# Designing a minibinder against a bacterial SCP2 domain

The starting design is a 92-residue helical minibinder set against a bacterial SCP2 domain-containing protein.

Target: MADKAKLEKRLDIMVERLADVGPDIAEDWGGTILFKATDLNTGWMMKFAMDGTIESLEERMDEEAATSIMEADSDTLLGIFNGDINPMEARAKGSMRAEKALDPLALIMPACIGPVDL

Starting binder: MKLEELLKKAEEYKDSPYAHELRVLFSFTPGFPGDDIAAALYALVIDKVDPDMTLEEATELLREAYEEVGVPVDDKYIKKAAKVLLIIIRQQ

A model of the two together, with the target as the first chain:
Amino acid sequence: MADKAKLEKRLDIMVERLADVGPDIAEDWGGTILFKATDLNTGWMMKFAMDGTIESLEERMDEEAATSIMEADSDTLLGIFNGDINPMEARAKGSMRAEKALDPLALIMPACIGPVDL
Amino acid sequence: MKLEELLKKAEEYKDSPYAHELRVLFSFTPGFPGDDIAAALYALVIDKVDPDMTLEEATELLREAYEEVGVPVDDKYIKKAAKVLLIIIRQQ
């Protein structure tokens, strides 16, 4: 089981990185990405305001409210976020699923992922 | 270029700068999220990116790549993807 606090910290870093570029890439979208950690039986709702800034990051699994869903165990999510796991390979072998609208994952995640200093 | 050649090129460039971020950009392409298509898009783009590209040049690069693999995305999507591409390649 990956450390839940480590995943939360990594998501906070994604929020910080998006603060600089969100208005450029998420303007007029106003949607929500749900990240589900299947082994932790929980998830996080990353909600964007219409101006492209992030309105909230809440631990909650409201699939109906989510525009896009990325689902994997916590180690796989961390690996994708950190650049250690190829998302194409994870999806092909069923260790990660992407559901509902895909374009928010394509357009937002590349701007906030990659290695972090801890 | 044939799909087999593009897949081989994608493997040759798998450790290039920006590889992870570009794979995410292309892995979730709307309407056509197959592994081979994402790899082909990556192969068509990876050796042509330049941090000094204008938005217009990045847009045209992506438009040509999407057209070559037959992915049906509109100009609004392509322009957003080009902004993301520039963010990716200009991070130092």

The binder's second helix supplies much of the interface, with His20 at one end and Phe28 in a hydrophobic patch at the other. Its third helix covers target Met88, and its fifth lies along target Leu107 and Pro110.

Every structure and effect here is computed, with nothing measured in a laboratory. Each design modifies the incumbent, the best so far, and is compared with it. Residues are the binder's unless identified as the target's.

## 1. Glu21 to Gln, Asp35 to Gly

Glu21 rests on target Pro110, and Asp35 on target Met88. Computed binding goes down. Gln21 gains a hydrogen bond to the backbone of target Pro110, but Gly35 makes no lasting contact and the binder shifts. Glycine may also weaken its helix.

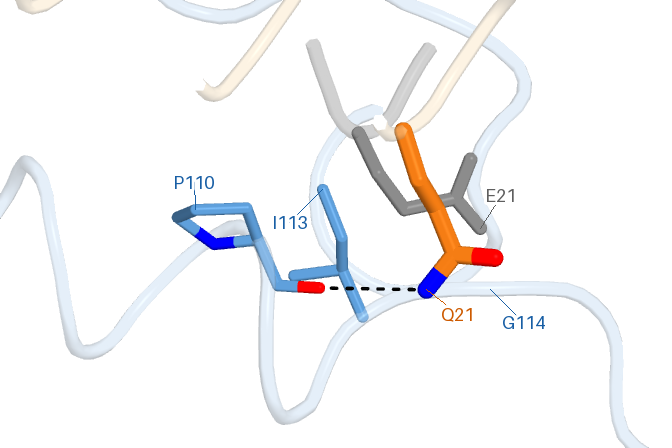
Glu21 to Gln near target Pro110 and Ile113, with the old side chain gray, the new one orange and target residues blue. Here and below, any dashes link polar atoms that lie close in one sampled model; a bond that most other predictions lack is treated as absent in the text.

## 2. Leu25 to Tyr, Asp35 to Phe

Leu25 grazes target Ala106, Leu107 and Pro110, while Asp35 meets target Met88. The pair is strongly disfavored by the calculation. No reliable binding arrangement emerges, perhaps because one of the rings lacks room.

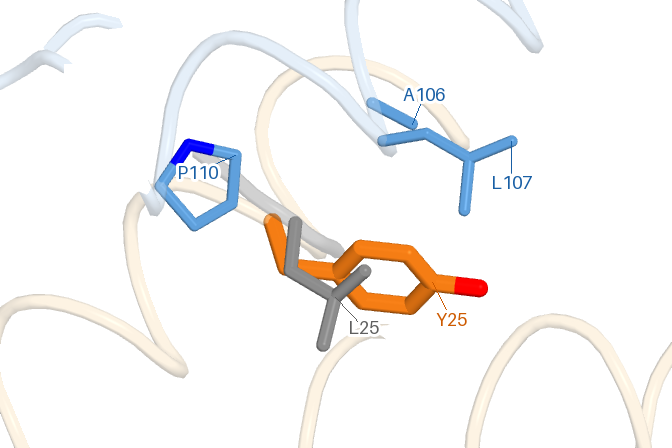
Leu25 to Tyr beside target Ala106, Leu107 and Pro110.

## 3. Phe28 to Met, Ala38 to Asp

Phe28 lies among target Met70, Met96, Ala98, Leu102, Leu105 and Ala106; Ala38 touches target Met88. The changes are predicted to destabilize the complex. The binder shifts, Met28 reaches only target Met88, Leu105 and Ala106, and Asp38 loses contact. Poorer hydrophobic coverage is a likely cause.

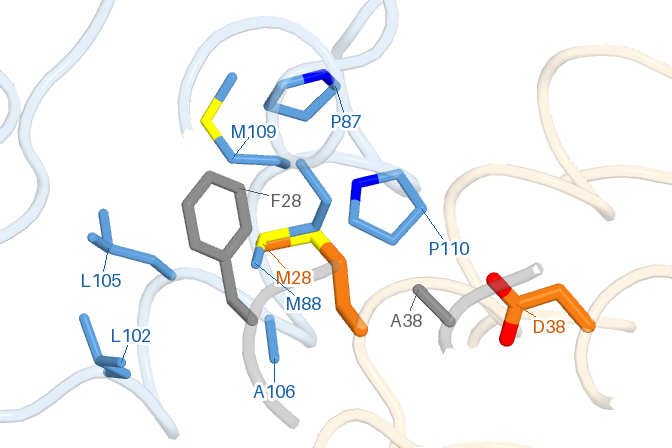
Phe28 to Met and Ala38 to Asp with target Met88, Leu105 and Ala106.

## 4. Ile88 to Leu, Gln91 to Tyr

Ile88 sits against target Pro110, and Gln91 brushes target Ala111. This design is predicted to bind worse. Leu88 keeps its partner and Tyr91 skims target Asp20, while the binder moves and His20 leaves target Ile80 and Ile113. The contacts offer no clear explanation.

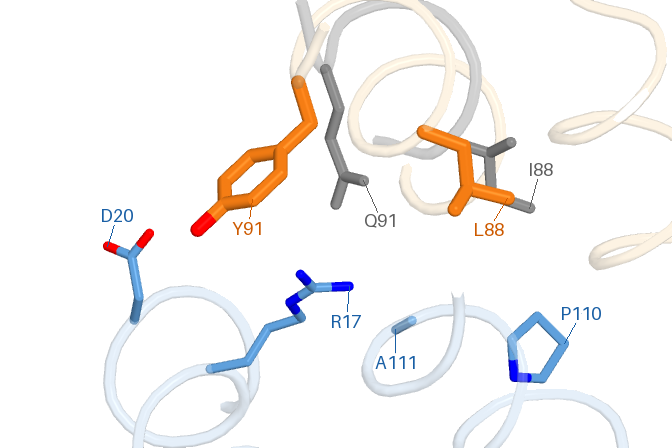
Ile88 to Leu and Gln91 to Tyr near target Asp20, Pro110 and Ala111.

## 5. Phe28 to Trp, Lys83 to Glu

Phe28 occupies the hydrophobic patch, and Lys83 only just reaches target Asp24. Computed binding falls sharply, and the binder's placement becomes uncertain. Tryptophan may be too large, or Glu83 may repel the aspartate.

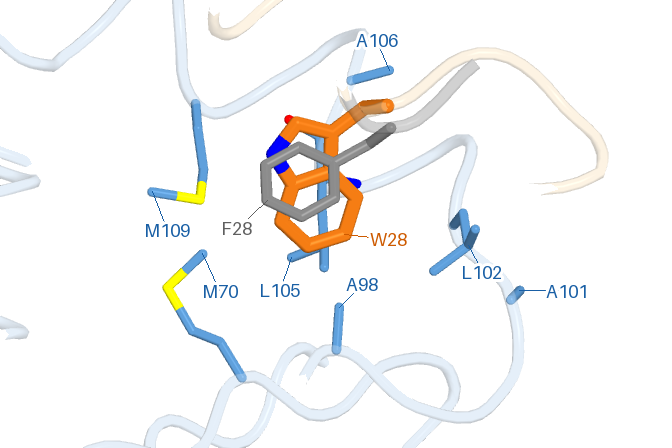
Phe28 to Trp, overlaid on the earlier design's pose, among target Met70, Ala98, Leu102 and Leu105.

## 6. Phe28 to His, Ala38 to Val

Phe28 contacts the patch around target Leu105, and Ala38 contacts target Met88. The combination is predicted to be very harmful, leaving no dependable pose. Histidine's polar ring probably suits the patch poorly, though valine could also crowd its neighbors.

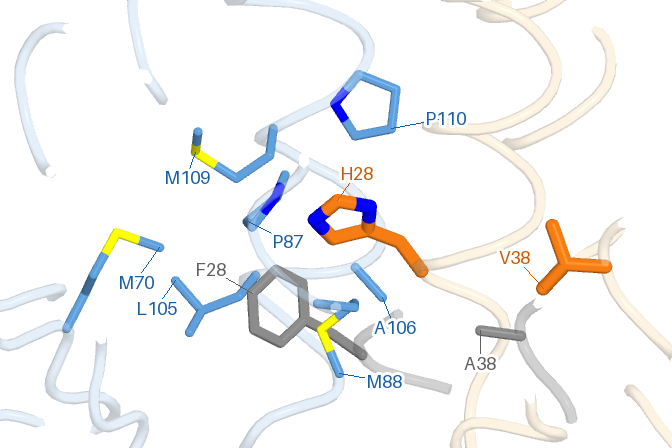
Phe28 to His and Ala38 to Val with target Met70, Met88 and Leu105.

## 7. Arg23 to Leu, Ser27 to Thr

Arg23 leans on target Met88, and the Ser27 backbone hydrogen-bonds to target Arg91. The pair is predicted to stabilize the complex and becomes the incumbent. Thr27 preserves the bond, Leu23 lightly touches target Asn86 and Pro87, and Phe28 leaves target Met70. The contacts do not explain the gain, though less polar side chains may suit this surface.

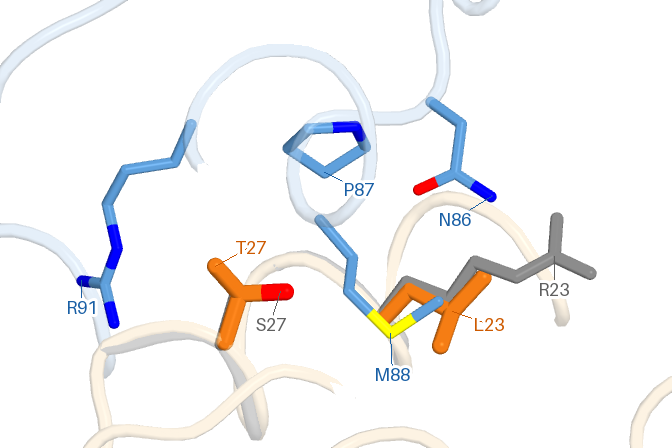
Ser27 to Thr and Arg23 to Leu beside target Asn86, Pro87, Met88 and Arg91.

## 8. Phe28 to Val, Val84 to His

Phe28 spans the patch from target Met96 to Ala106; Val84 nestles against target Ile25, Leu107 and Pro110. Predicted binding is far worse. No trustworthy pose remains, plausibly because valine underfills one hydrophobic site while histidine brings polarity into another.

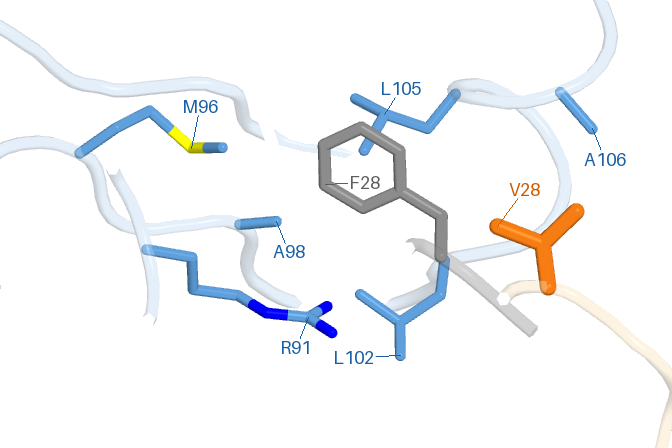
Phe28 to Val among target Met96, Ala98, Leu102 and Leu105.

## 9. Thr27 to Gln, Phe28 to Leu

Thr27 holds the backbone bond to target Arg91, next to Phe28 in its patch. The calculation heavily disfavors this design. Gln27 bonds to target Asn86 instead, and Leu28 touches only target Met88 and Ala106. Hydrophobic character alone seems insufficient to replace the ring.

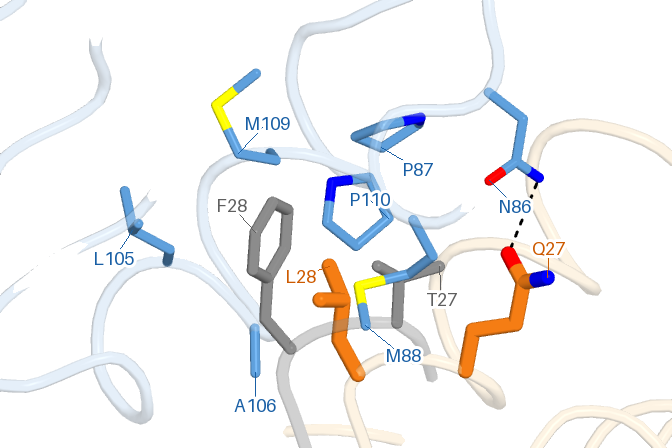
Phe28 to Leu and Thr27 to Gln with target Asn86, Met88 and Ala106.

## 10. Glu21 to Pro, Asp35 to Glu

In the incumbent, Glu21 touches target Ile113, and Asp35 touches target Met88 and Ala92. The changes are predicted to be harmless but no real help, so neither is kept. Pro21 meets target Pro110, Glu35 retains the same partners, and Thr27 settles against target Arg91.

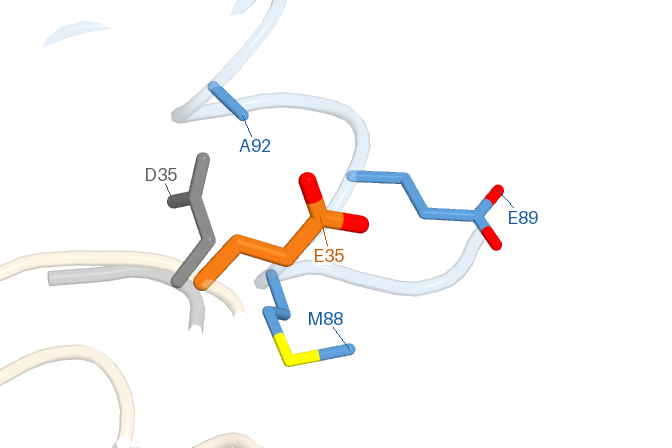
Asp35 to Glu beside target Met88 and Ala92.

## 11. Glu21 to Pro, Ile37 to Thr

Glu21 again starts against target Ile113, while Ile37 has no persistent target contact. Computed binding goes up, making this the incumbent. Pro21 meets target Pro110, Val24 gains target Met109, and Thr27 gains target Met88. Thr37 stays out of contact, but since Pro21 brought no net gain in design 10, an indirect contribution from Thr37 is plausible.

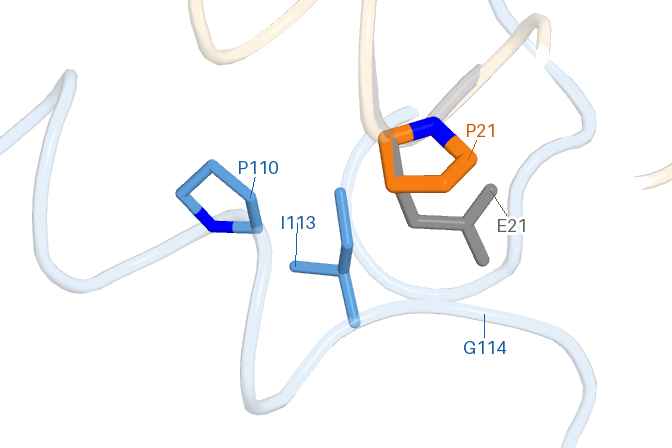
Glu21 to Pro near target Pro110 and Ile113.

## 12. His20 to Gln, Ala39 to Arg

His20 hydrogen-bonds to the backbone of target Ile80 and touches target Gly83, Pro87 and Ile113; Ala39 grazes target Met88. The pair is predicted to destabilize the complex severely. Gln20 bonds to the backbone of target Gly83 but loses the other partners, while Arg39 reaches target Met88. A hydrogen bond without the ring's packing may be inadequate.

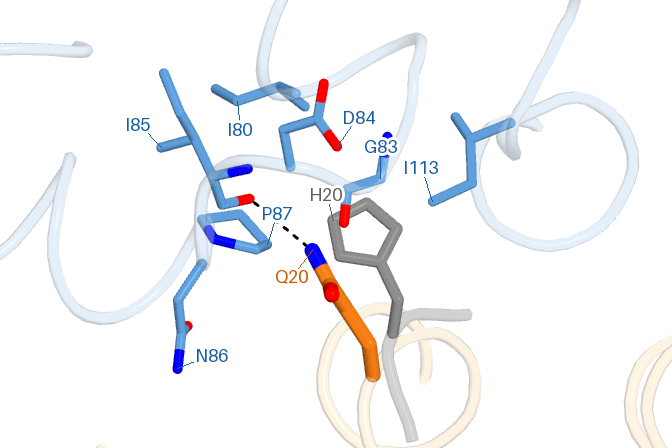
His20 to Gln with target Ile80, Gly83, Pro87 and Ile113.

## 13. His20 to Met, Phe28 to Gln

His20 bonds to target Ile80, and Phe28 covers target Met96, Ala98, Leu105 and Ala106. Computed binding drops steeply. Met20 lies on target Gly83, Ile85 and Asn86 without a hydrogen bond, Gln28 retains only target Ala106, and Thr27 loses its bond. Both ends of the helix appear compromised.

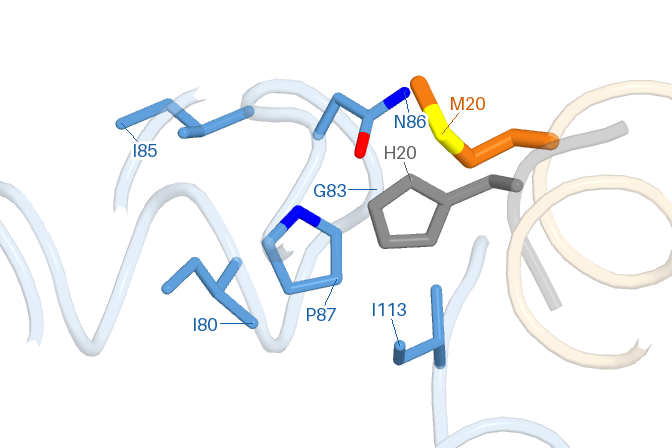
His20 to Met near target Ile80, Gly83, Ile85 and Asn86.

## 14. His20 to Phe, Val24 to Ile

His20 supplies its hydrogen bond, while Val24 sits among target Pro87, Met109, Pro110 and Ile113. This design is predicted to bind much worse. Phe20 touches target Gly83, Ile85 and Asn86 but cannot donate a side-chain hydrogen bond, and Ile24 loses target Met109. Lost polarity or added bulk could be responsible.

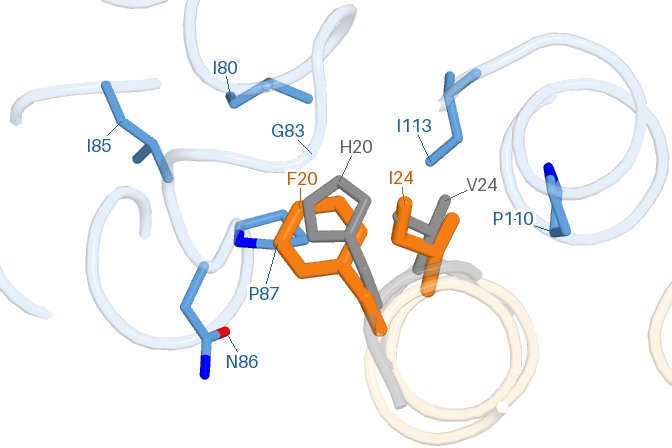
His20 to Phe and Val24 to Ile with target Gly83, Asn86, Pro87 and Pro110.

## 15. Ala38 to Pro, Tyr77 to Lys

Ala38 touches target Met88, and Tyr77 covers target Asp103 and Leu107. The changes are predicted to be harmful. Lys77 forms a salt bridge with target Asp103 but abandons Leu107, possibly a poor exchange. Pro38 keeps its contact, yet may strain the helix.

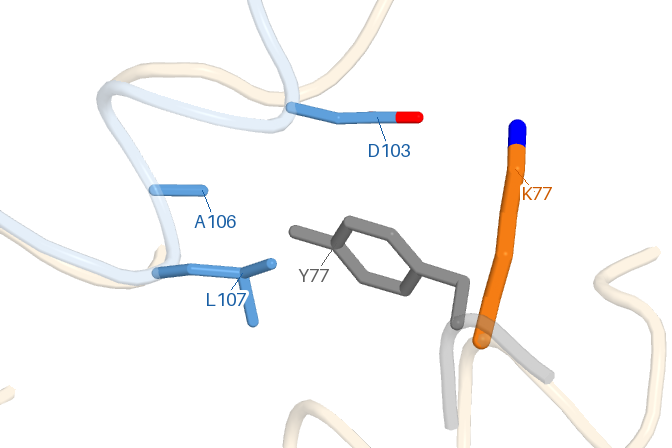
Tyr77 to Lys beside target Asp103 and Leu107.

## 16. Leu25 to Asp, Phe28 to Trp

Leu25 and Phe28 both contact target Ala106, with the ring extending across the patch. The calculation strongly disfavors the pair and finds no convincing pose. Tryptophan again may not fit, and burying aspartate's charge could add to the cost.

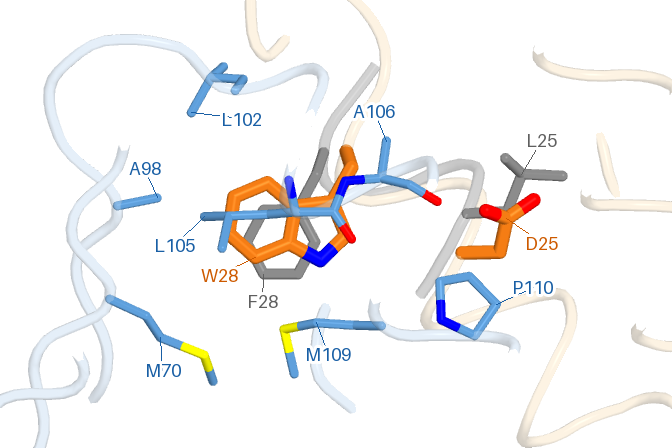
Phe28 to Trp and Leu25 to Asp, overlaid on the earlier design's pose, near target Leu105, Ala106 and Pro110.

## 17. Val24 to Ala, Asp35 to Glu

Val24 contacts target Pro87, Met109, Pro110 and Ile113, and Asp35 now touches only target Ala92. Predicted binding improves, and the incumbent takes both changes. Ala24 keeps the target prolines, while Glu35 adds target Met88. His20 moves its bond from target Ile80 to the backbone of target Gly83 and gains target Ile85 and Asn86. The smaller alanine may let the helix seat better, although its effect is not isolated.

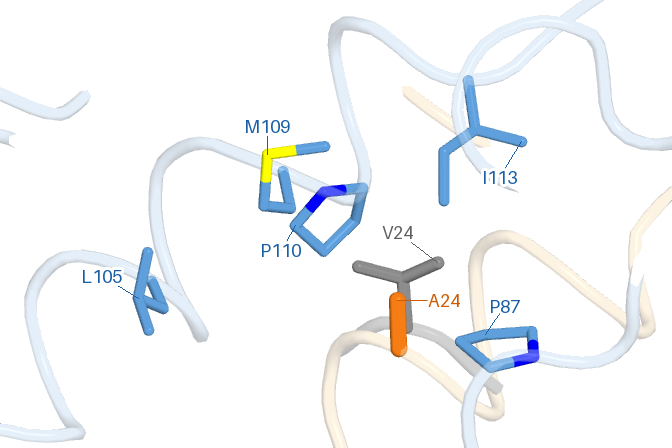
Val24 to Ala among target Pro87, Met109, Pro110 and Ile113.

## 18. Thr27 to Asn, Tyr77 to Phe

Thr27 touches target Met88 and bonds through its backbone to target Arg91; Tyr77 rests on target Asp103 and Leu107. Computed binding goes down. Both replacements keep these contacts, Asn27 adding packing against target Arg91 and Phe77 reaching target Ala106, while Phe28 loses target Met109. The contacts leave the decline largely unexplained.

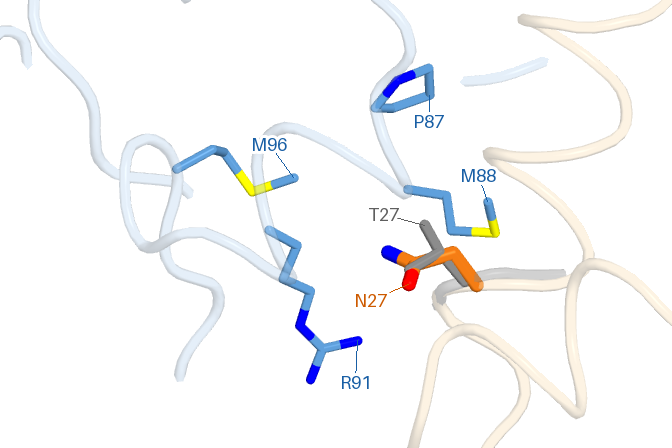
Thr27 to Asn with target Met88 and Arg91.

## What this target wants from a binder

Design 17 is the best overall, predicted to bind far better than the start through a confidently modelled interface. It carries Pro21, Leu23, Ala24, Thr27, Glu35 and Thr37.

Final binder: MKLEELLKKAEEYKDSPYAHPLLALFTFTPGFPGEDTAAALYALVIDKVDPDMTLEEATELLREAYEEVGVPVDDKYIKKAAKVLLIIIRQQ

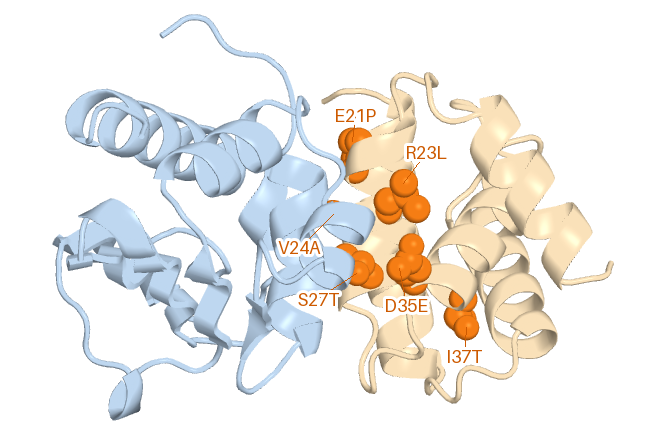
The final complex, with the target pale blue, the binder pale orange and side chains that differ from the start as orange spheres.

Because changes came in pairs, individual preferences are inferences. The predictions favor Phe28 in the patch around target Leu105, and His20, which combines ring packing with a hydrogen bond to the target backbone. Every design replacing either is disfavored.

Between these anchors, the predictions favor compact Pro21 and Ala24 against target Pro110, and Thr27 with its backbone bonded to target Arg91. Leu23, Glu35 and small Ala38 surround target Met88. Along target Leu107 and Pro110, the calculation supports keeping Tyr77 and hydrophobic Leu25, Val84 and Ile88.

The predictions argue against extra bulk at positions 24, 25 and 28, polar groups in hydrophobic sites, and giving up packing for a new hydrogen bond or salt bridge.